The target is a nuclear pore complex subunit from Cytophagales, possibly a single domain of it.

Target sequence: MYTAKGTESSPEIHLDFQKGLFRISGKSIPENPWEVYQPILDHLAEYQKAPISDTILEIELEFFNTSSSKMLLDIINELEKIHAANKSNVLIKWMYNDEDMMEVGEDFKYLLSVPFELINVS

Starting nanobody, numbered sequentially like the target: QVQLVESGGGLVQPGRSLRLSCAASGYRLRLFETAWYRQAPGKQRELVASIRMRDITNYADSVKGRFTISRDNGKNTVYLQMNSLKPEDTAVYYCNVVEDDYWGQGTQVTVSS

Predicted structure:
């Protein structure tokens, strides 16, 4: 299990590899997005070797910057590869509480072919 | 396939305006930083303006107050409104997605009497 505590500029992260439950939440405007997100990519490189049968990534971000967008896309693309290889049933849950974040979620969904649900949590 | 197509360049007199467009396909410009660069003959390519999520913008000092970058998310298009054009604005203007280094083919802007 990998965890990171959220701050005013970086998200809270929980990766439960035994349950296949991954969560990224809070705010993401870090000065160095690589330091925040690269550990997730590193763990996914190991997870993809023997993933659990069902994998869920929950994303609930209040706001984030463009460099975080790129890292999020890279993370979801790695999960999409696992899904496409039939190694795990992957679902992305995009949780939003306003119209701007809903539209951002729609943009991510447009770019991806992995199962991707938009969930209003207002 | 990501494609960026610039348009709207041309020959104009000093003091006039042009509006450049950068239309994208296979990409969602709202998620990332889009920039306009320009390159005059014999010069290095230079940043003109950029726009990020939540419409956060940045401008080169030489164009601040005269140029405005904007985005239409519904059309997946970024614009550069160029007012009060000067001969020194003459260049090929390029649209660029900063994070993935995608470039368009460029559009020529010539400001001359």

All structures and outcomes here are computed, and no experiment has confirmed them.

Problem. In the binder's CDR1, Tyr27 grazes target Leu111, and Phe32 rests against target Ser69 and Lys70. What happens with isoleucine in place of Tyr27 and threonine in place of Phe32?

Solution. The mutant comes out far behind in the prediction and cannot be placed reliably on the target. Both substitutions remove aromatic rings, and either could be responsible. The starting nanobody remains the working design.

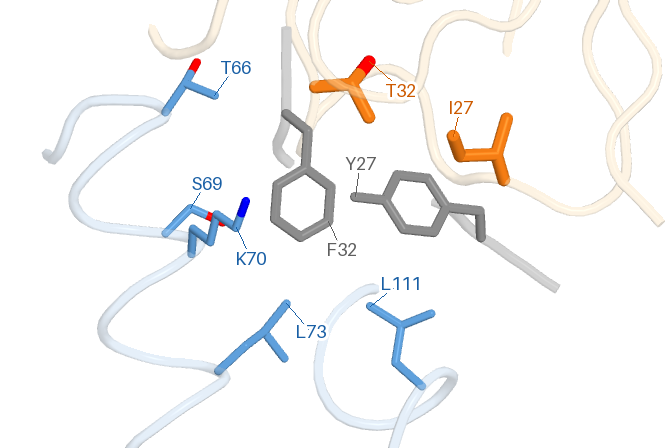
Isoleucine at binder position 27 and threonine at 32 near target Ser69, Lys70 and Leu111, with old side chains gray, new ones orange and target residues blue. Here and below, any dashes link polar atoms that lie close in one sampled model; the discussion ignores those that don't recur across predictions.

Problem. What about isoleucine in place of binder Tyr27 alone, at that light contact with target Leu111?

Solution. This too falls far behind in the prediction, with no dependable binding geometry. So faint a contact hardly explains the loss; the tyrosine may help shape CDR1.

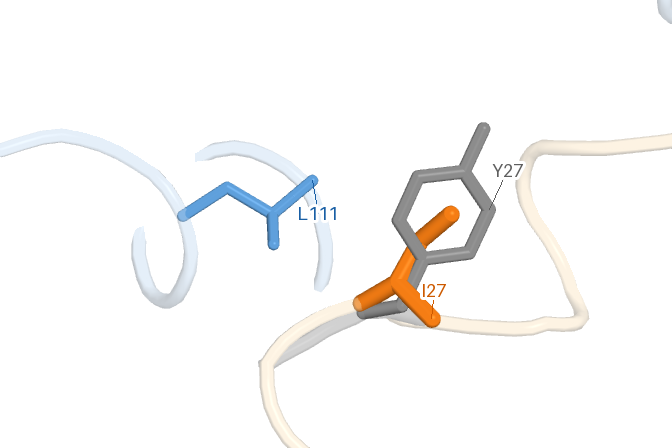
Isoleucine at binder position 27 near target Leu111, overlaid on the earlier design's pose.

Problem. How does methionine fare in place of binder Tyr27, beside the same target leucine?

Solution. It comes out behind in the prediction, though by less than isoleucine, and its placement is uncertain. A flexible, unbranched side chain may suit the loop better than a β-branched one. Tyrosine stays.

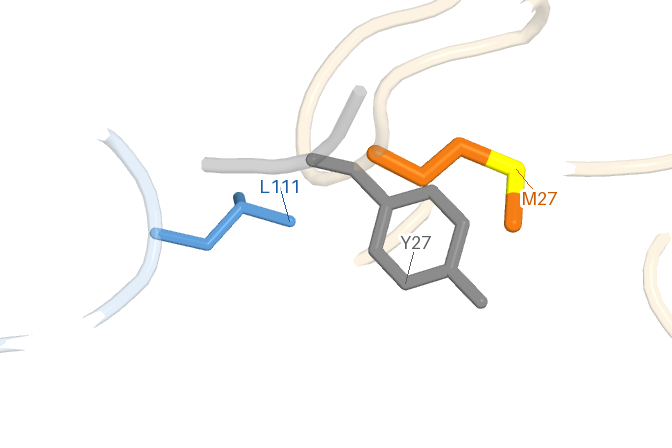
Methionine at binder position 27 near target Leu111.

Problem. The binder's Asp100, in CDR3, lies against target Lys70 and forms a salt bridge with it. What follows from tryptophan in place of Asp100, together with methionine in place of Tyr27, the neighbor of target Leu111?

Solution. The pair comes out ahead in the prediction and becomes the working design. Met27 only brushes target Leu111, while Trp100 lies against target Lys70 and Leu73. Since methionine alone was a setback, the gain points to tryptophan. Covering the leucine and the lysine's hydrocarbon stem is probably worth more than an exposed salt bridge.

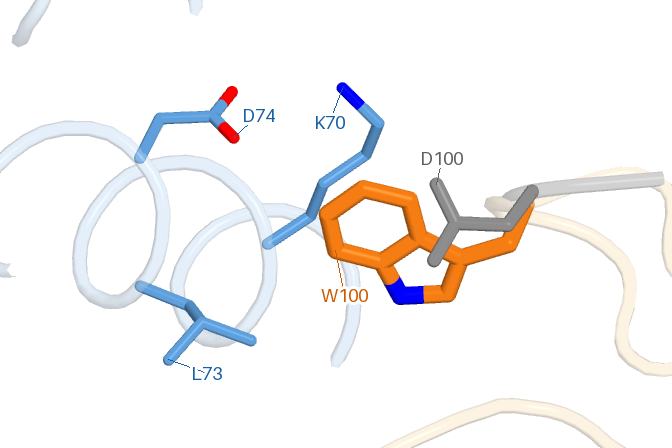
Tryptophan at binder position 100 with target Lys70, Leu73 and Asp74.

Problem. Binder Glu99, in CDR3, hydrogen-bonds to target Thr66 and presses against both it and Lys70. What does leucine in place of Glu99 do?

Solution. The prediction puts it far behind, without a trustworthy pose. Leucine cannot supply the side-chain hydrogen bond or a negative charge near the lysine, which likely matters at this polar spot.

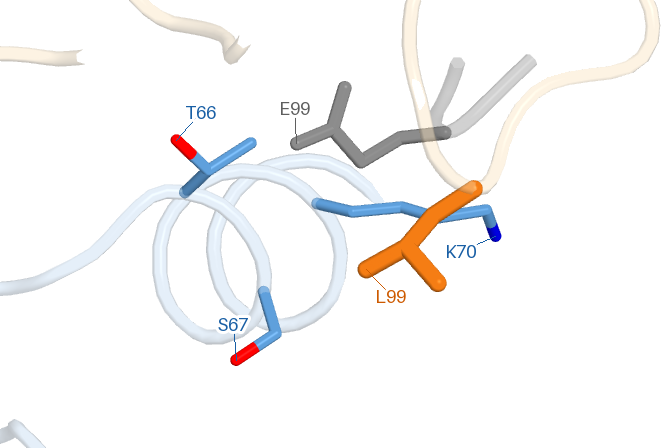
Leucine at binder position 99 with target Thr66, Ser67 and Lys70.

Problem. Binder Arg30 forms salt bridges with target Glu103 and Asp107. Binder Leu31 touches target Val104, Asp107 and Phe108, with a backbone hydrogen bond to Ser69, and Met53 in CDR2 meets target Phe64. What comes of tyrosine in place of Arg30, aspartate in place of Leu31 and glutamate in place of Met53?

Solution. This mutant lands far behind in the prediction. The binder repositions, and its Arg28 loses its packing against target Asp107, Tyr110 and Leu111. Tyr30 and Glu53 merely skim their partners, while Asp31 sits close to the like charges of target Glu103 and Asp107. Adding negative charge against an acidic helix is a plausible cause, though no substitution is isolated.

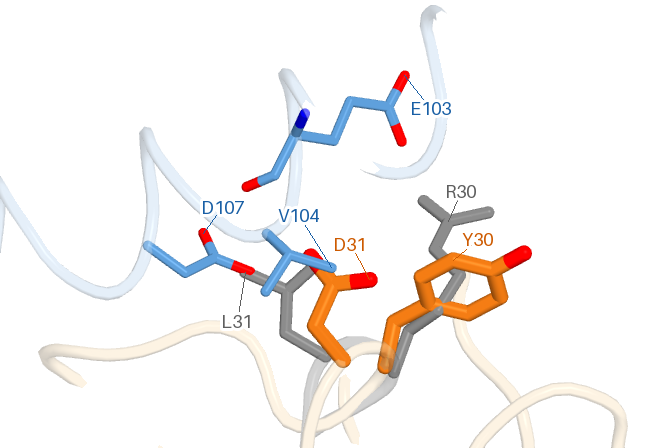
Aspartate at binder position 31 and tyrosine at 30 with target Glu103, Val104 and Asp107, the old binder overlaid on the new pose.

Problem. Binder Arg54, in CDR2, has only glancing contact with target Glu62, Phe63, Asp100 and Met101. How does tyrosine in place of Arg54 compare?

Solution. Tyrosine comes out ahead in the prediction and joins the working design. It settles against target Phe63 and hydrogen-bonds to the backbone of Phe64. A rigid ring with a polar group probably uses this aromatic loop better than the mobile arginine did.

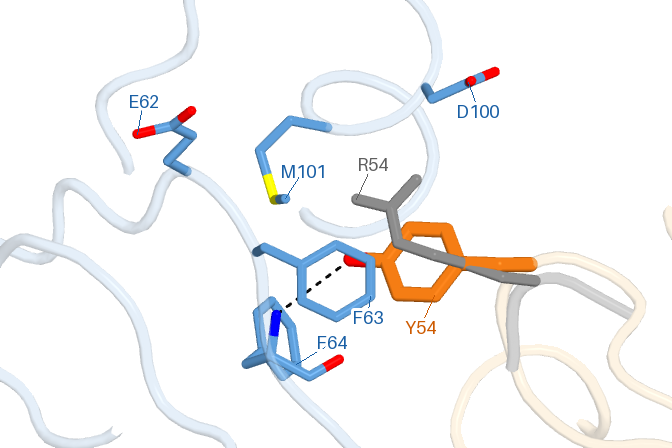
Tyrosine at binder position 54 with target Glu62, Phe63, Phe64, Asp100 and Met101.

Problem. Binder Arg28, in CDR1, lies along target Tyr110 and Leu111 and forms a salt bridge with Asp107, while Tyr54 engages target Phe63 and Phe64. What is the effect of glutamine in place of Arg28 and histidine in place of Tyr54?

Solution. The mutant trails far behind in the prediction, and no clear docking emerges. Glutamine lacks the charge for the salt bridge, and histidine has less reach than tyrosine. Either loss could count.

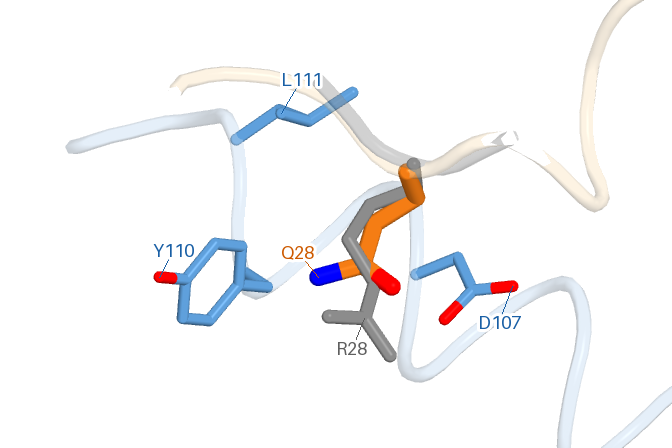
Glutamine at binder position 28 with target Asp107, Tyr110 and Leu111, overlaid on the earlier design's pose.

Problem. In CDR1, Arg30 bonds to target Glu103 and Asp107, Leu31 meets target Ser69, Asp107 and Phe108, and Phe32 meets target Ser69 and Lys70. What happens with proline in place of Arg30, methionine in place of Leu31 and tyrosine in place of Phe32?

Solution. Together they come out far behind in the prediction, leaving the binder's position unresolved. Proline removes the charge and constrains the backbone, making it a reasonable suspect, but the other substitutions may contribute.

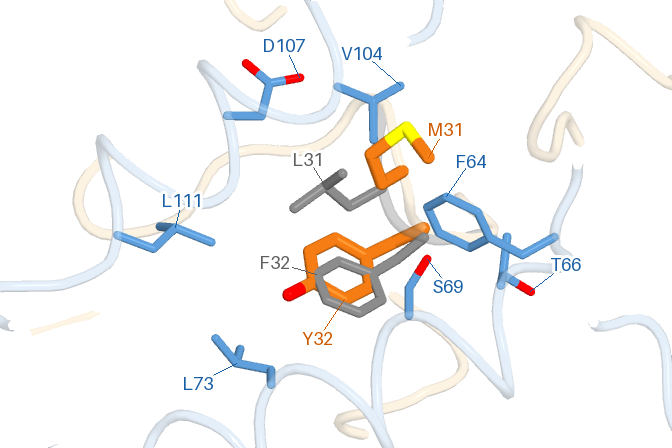
Methionine at binder position 31 and tyrosine at 32 near target Ser69, Leu73, Val104 and Asp107, overlaid on the earlier design's pose.

Problem. Binder Gly26, in CDR1, just reaches target Leu111. How does aspartate in place of Gly26 fare?

Solution. It comes out about level in the prediction and is not kept. Asp26 touches the leucine just as lightly, suggesting that it sits at the rim, where its charge matters little.

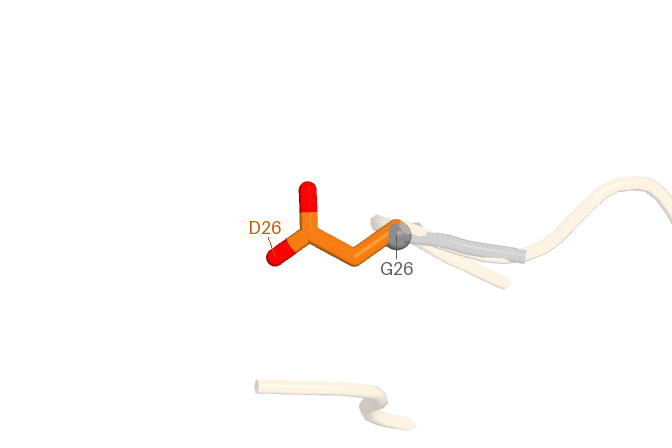
Aspartate at binder position 26, with no target residue near enough to draw.

Problem. Binder Arg28 engages target Asp107, Tyr110 and Leu111, whereas Arg52 in CDR2 only brushes target Thr66. What follows from phenylalanine in place of Arg28 and leucine in place of Arg52?

Solution. The prediction leaves this mutant far behind, with no credible pose. A ring might cover nonpolar surface but cannot form a salt bridge with target Asp107. The cost of losing Arg52 cannot be separated out.

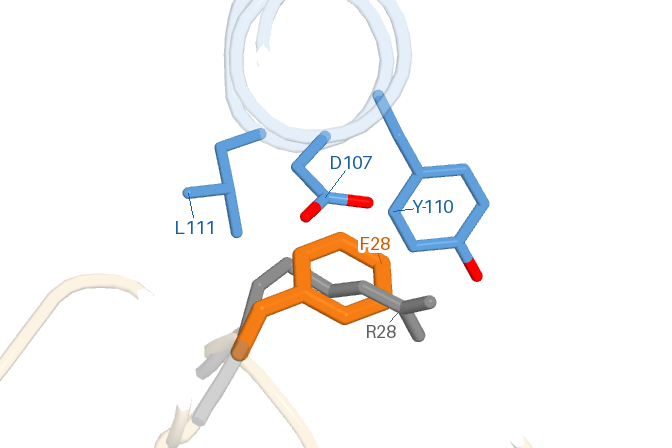
Phenylalanine at binder position 28 with target Asp107, Tyr110 and Leu111.

Problem. Binder Gly26 and Arg52 graze target Leu111 and Thr66 respectively, and Trp100 covers target Lys70 and Leu73. What about serine in place of Gly26, valine in place of Arg52 and serine in place of Trp100?

Solution. This combination comes out behind in the prediction. Ser26 and Val52 remain marginal, and Ser100 makes no lasting contact. Binder Glu99 also loses its hydrogen bond to target Thr66, and Phe32 leaves target Ser69. Losing the tryptophan's nonpolar surface is a likely contributor.

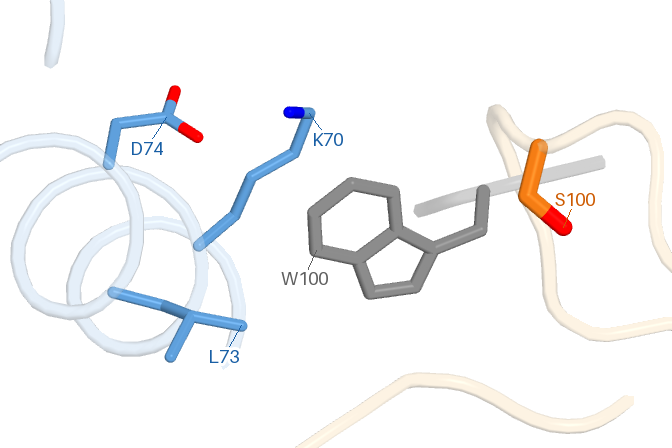
Serine at binder position 100 with target Lys70, Leu73 and Asp74.

Problem. Binder Arg30 pairs with target Glu103 and Asp107, Phe32 touches target Ser69 and Lys70, and Tyr54 meets target Phe63 and Phe64. What comes of lysine in place of Arg30, valine in place of Phe32 and threonine in place of Tyr54?

Solution. Far behind is where the prediction places this mutant, and its pose is unreliable. Lysine keeps the charge but lacks arginine's broad hydrogen-bonding group, while the other substitutions remove rings. Any of these could matter.

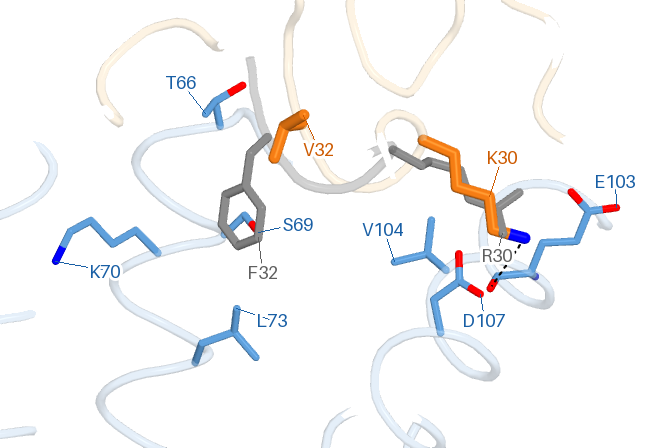
Lysine at binder position 30 and valine at 32 with target Ser69, Lys70, Glu103 and Asp107.

Problem. Binder Glu33, in CDR1, lightly touches target Thr66, and Trp100 rests on target Lys70 and Leu73. How do aspartate in place of Glu33 and glutamine in place of Trp100 perform?

Solution. They come out far behind in the prediction, with no settled placement. Polar glutamine is probably a poor partner for the target's leucine, though shortening Glu33 may also hurt.

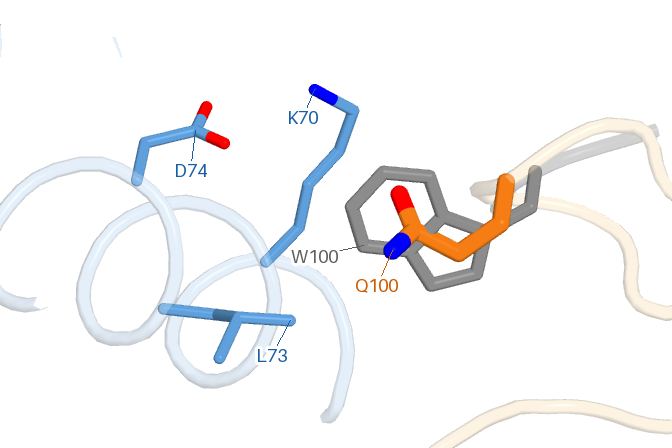
Glutamine at binder position 100 with target Lys70, Leu73 and Asp74.

Problem. Binder Arg30 forms salt bridges with target Glu103 and Asp107 and hydrogen-bonds to the Glu103 backbone. What does tyrosine in place of Arg30 do alone?

Solution. It drops the design far behind in the prediction, and the binder finds no convincing seat. Here the loss belongs to one substitution, which suggests that the acidic patch depends on the arginine's charge and hydrogen bonds.

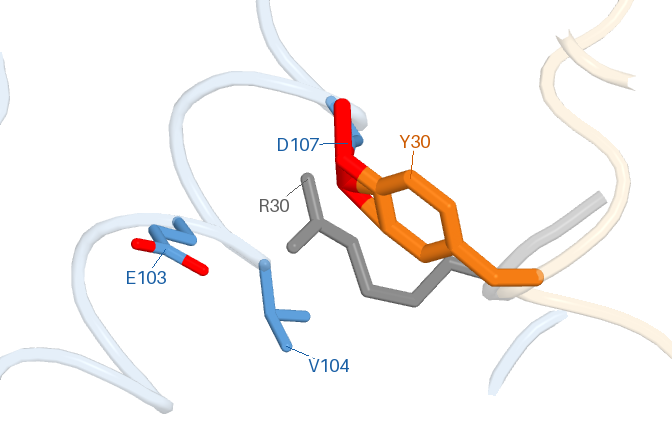
Tyrosine at binder position 30 with target Glu103, Val104 and Asp107.

Problem. Binder Leu31 touches target Asp107 and Phe108 and hydrogen-bonds through its backbone to Ser69, while Tyr54 contacts target Phe63 and Phe64. What happens with proline in place of Leu31 and threonine in place of Tyr54?

Solution. The mutant comes out behind in the prediction. As the binder shifts, Pro31 meets target Val104 and Asp107 without the Ser69 bond or Phe108 contact, and Thr54 loses touch with the target. Binder Arg28 and Arg30 gain salt bridges to target Glu106 and Asp100 respectively, but Arg28 leaves target Tyr110 and Leu111. The new charge pairs apparently do not repay the lost packing.

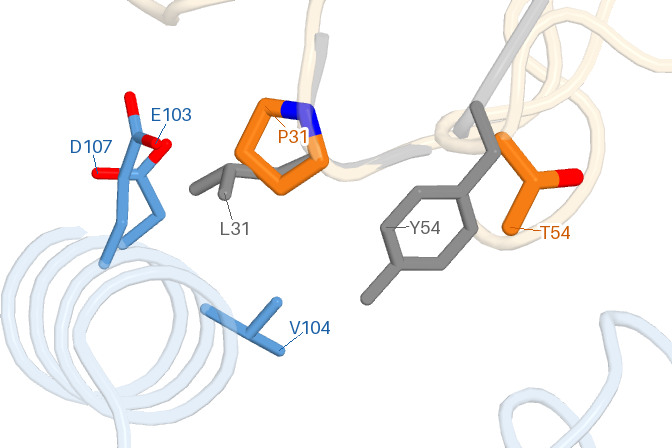
Proline at binder position 31 and threonine at 54 with target Glu103, Val104 and Asp107, the old binder overlaid on the new pose.

Problem. Binder Gly26 skims target Leu111, and Arg28 engages target Asp107, Tyr110 and Leu111. What is the result of alanine in place of Gly26 and tyrosine in place of Arg28?

Solution. The pair ends far behind in the prediction, with its binding geometry in doubt. Position 26 tolerated aspartate, so suspicion falls on losing the arginine, although alanine is not tested alone.

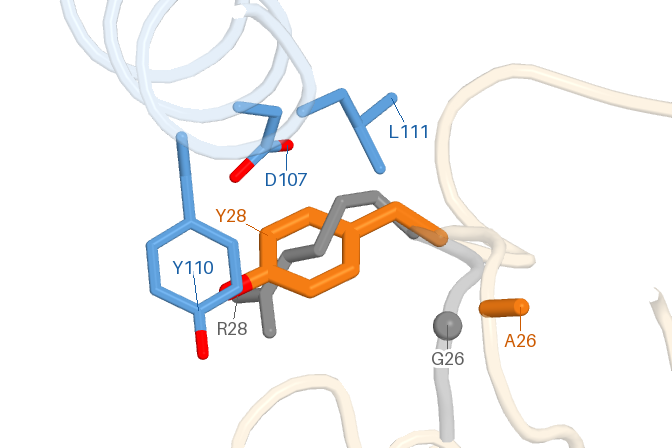
Tyrosine at binder position 28 and alanine at 26 with target Asp107, Tyr110 and Leu111.

Problem. Binder Leu31 contacts target Ser69, Asp107 and Phe108, Tyr54 contacts target Phe63 and Phe64, and Trp100 contacts target Lys70 and Leu73. What follows from threonine in place of Leu31, tryptophan in place of Tyr54 and isoleucine in place of Trp100?

Solution. The mutant comes out ahead in the prediction and becomes the working design. In a shifted pose, Thr31 nestles against target Val104 and Phe108 and hydrogen-bonds to Asp107. Trp54 only grazes target Asp100, and Ile100 grazes target Leu73 and Leu111. Binder Arg30 adds a salt bridge to target Glu106, and Phe32 moves from target Ser69 and Lys70 to Asp107, while Arg28 lets go of target Leu111. A closer fit of CDR1 to the acidic helix may explain the gain, but no single substitution can take the credit.

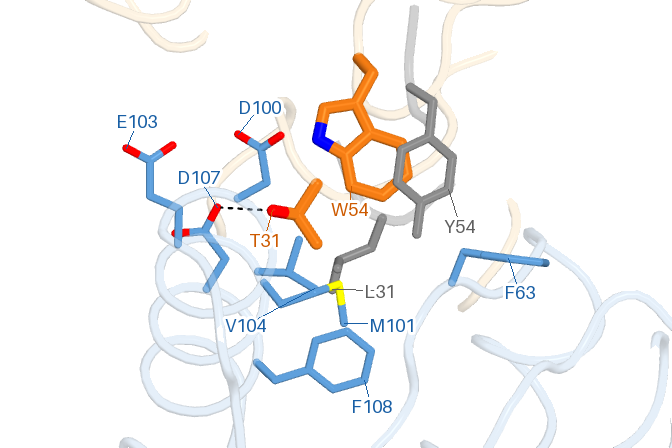
Threonine at binder position 31 and tryptophan at 54 with target Phe63, Asp100, Val104, Asp107 and Phe108.

That mutant is the best overall, far ahead of the start in the prediction and with a confidently modelled interface. It carries Met27, Thr31, Trp54 and Ile100.

Final sequence: QVQLVESGGGLVQPGRSLRLSCAASGMRLRTFETAWYRQAPGKQRELVASIRMWDITNYADSVKGRFTISRDNGKNTVYLQMNSLKPEDTAVYYCNVVEIDYWGQGTQVTVSS

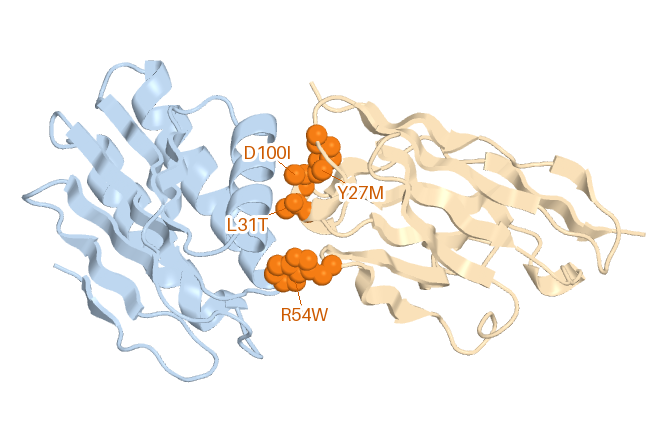
The whole final complex, with the target pale blue, the binder pale orange and side chains that differ from the start as orange spheres.

The predictions favor a binder whose CDR1 matches both the charged and nonpolar parts of the target helix running through Glu103 to Leu111. That means arginine at binder position 30 for target Glu103, Glu106 and Asp107, and arginine at 28 against target Asp107 and Tyr110. At 31, threonine offers packing against target Val104 and Phe108 plus a hydrogen bond, and phenylalanine at 32 covers target Phe108 and Leu111.

On the other target helix, the favored partners are binder Glu33 and Val98 at Thr66, and Glu99 along Thr66, Ser69 and Lys70. Binder Met53 supplies nonpolar contact with target Phe64. The leading designs have a large aromatic residue at 54 and a hydrophobic one at 100, although both touch the target only lightly in the final pose.

The predictions argue against replacing binder Arg30 with tyrosine, Glu99 with leucine or Tyr27 with isoleucine. On the weaker evidence of combined substitutions, they also discourage losing Arg28 or Phe32, putting an acid or proline at 31, and using smaller polar side chains at 54 or 100.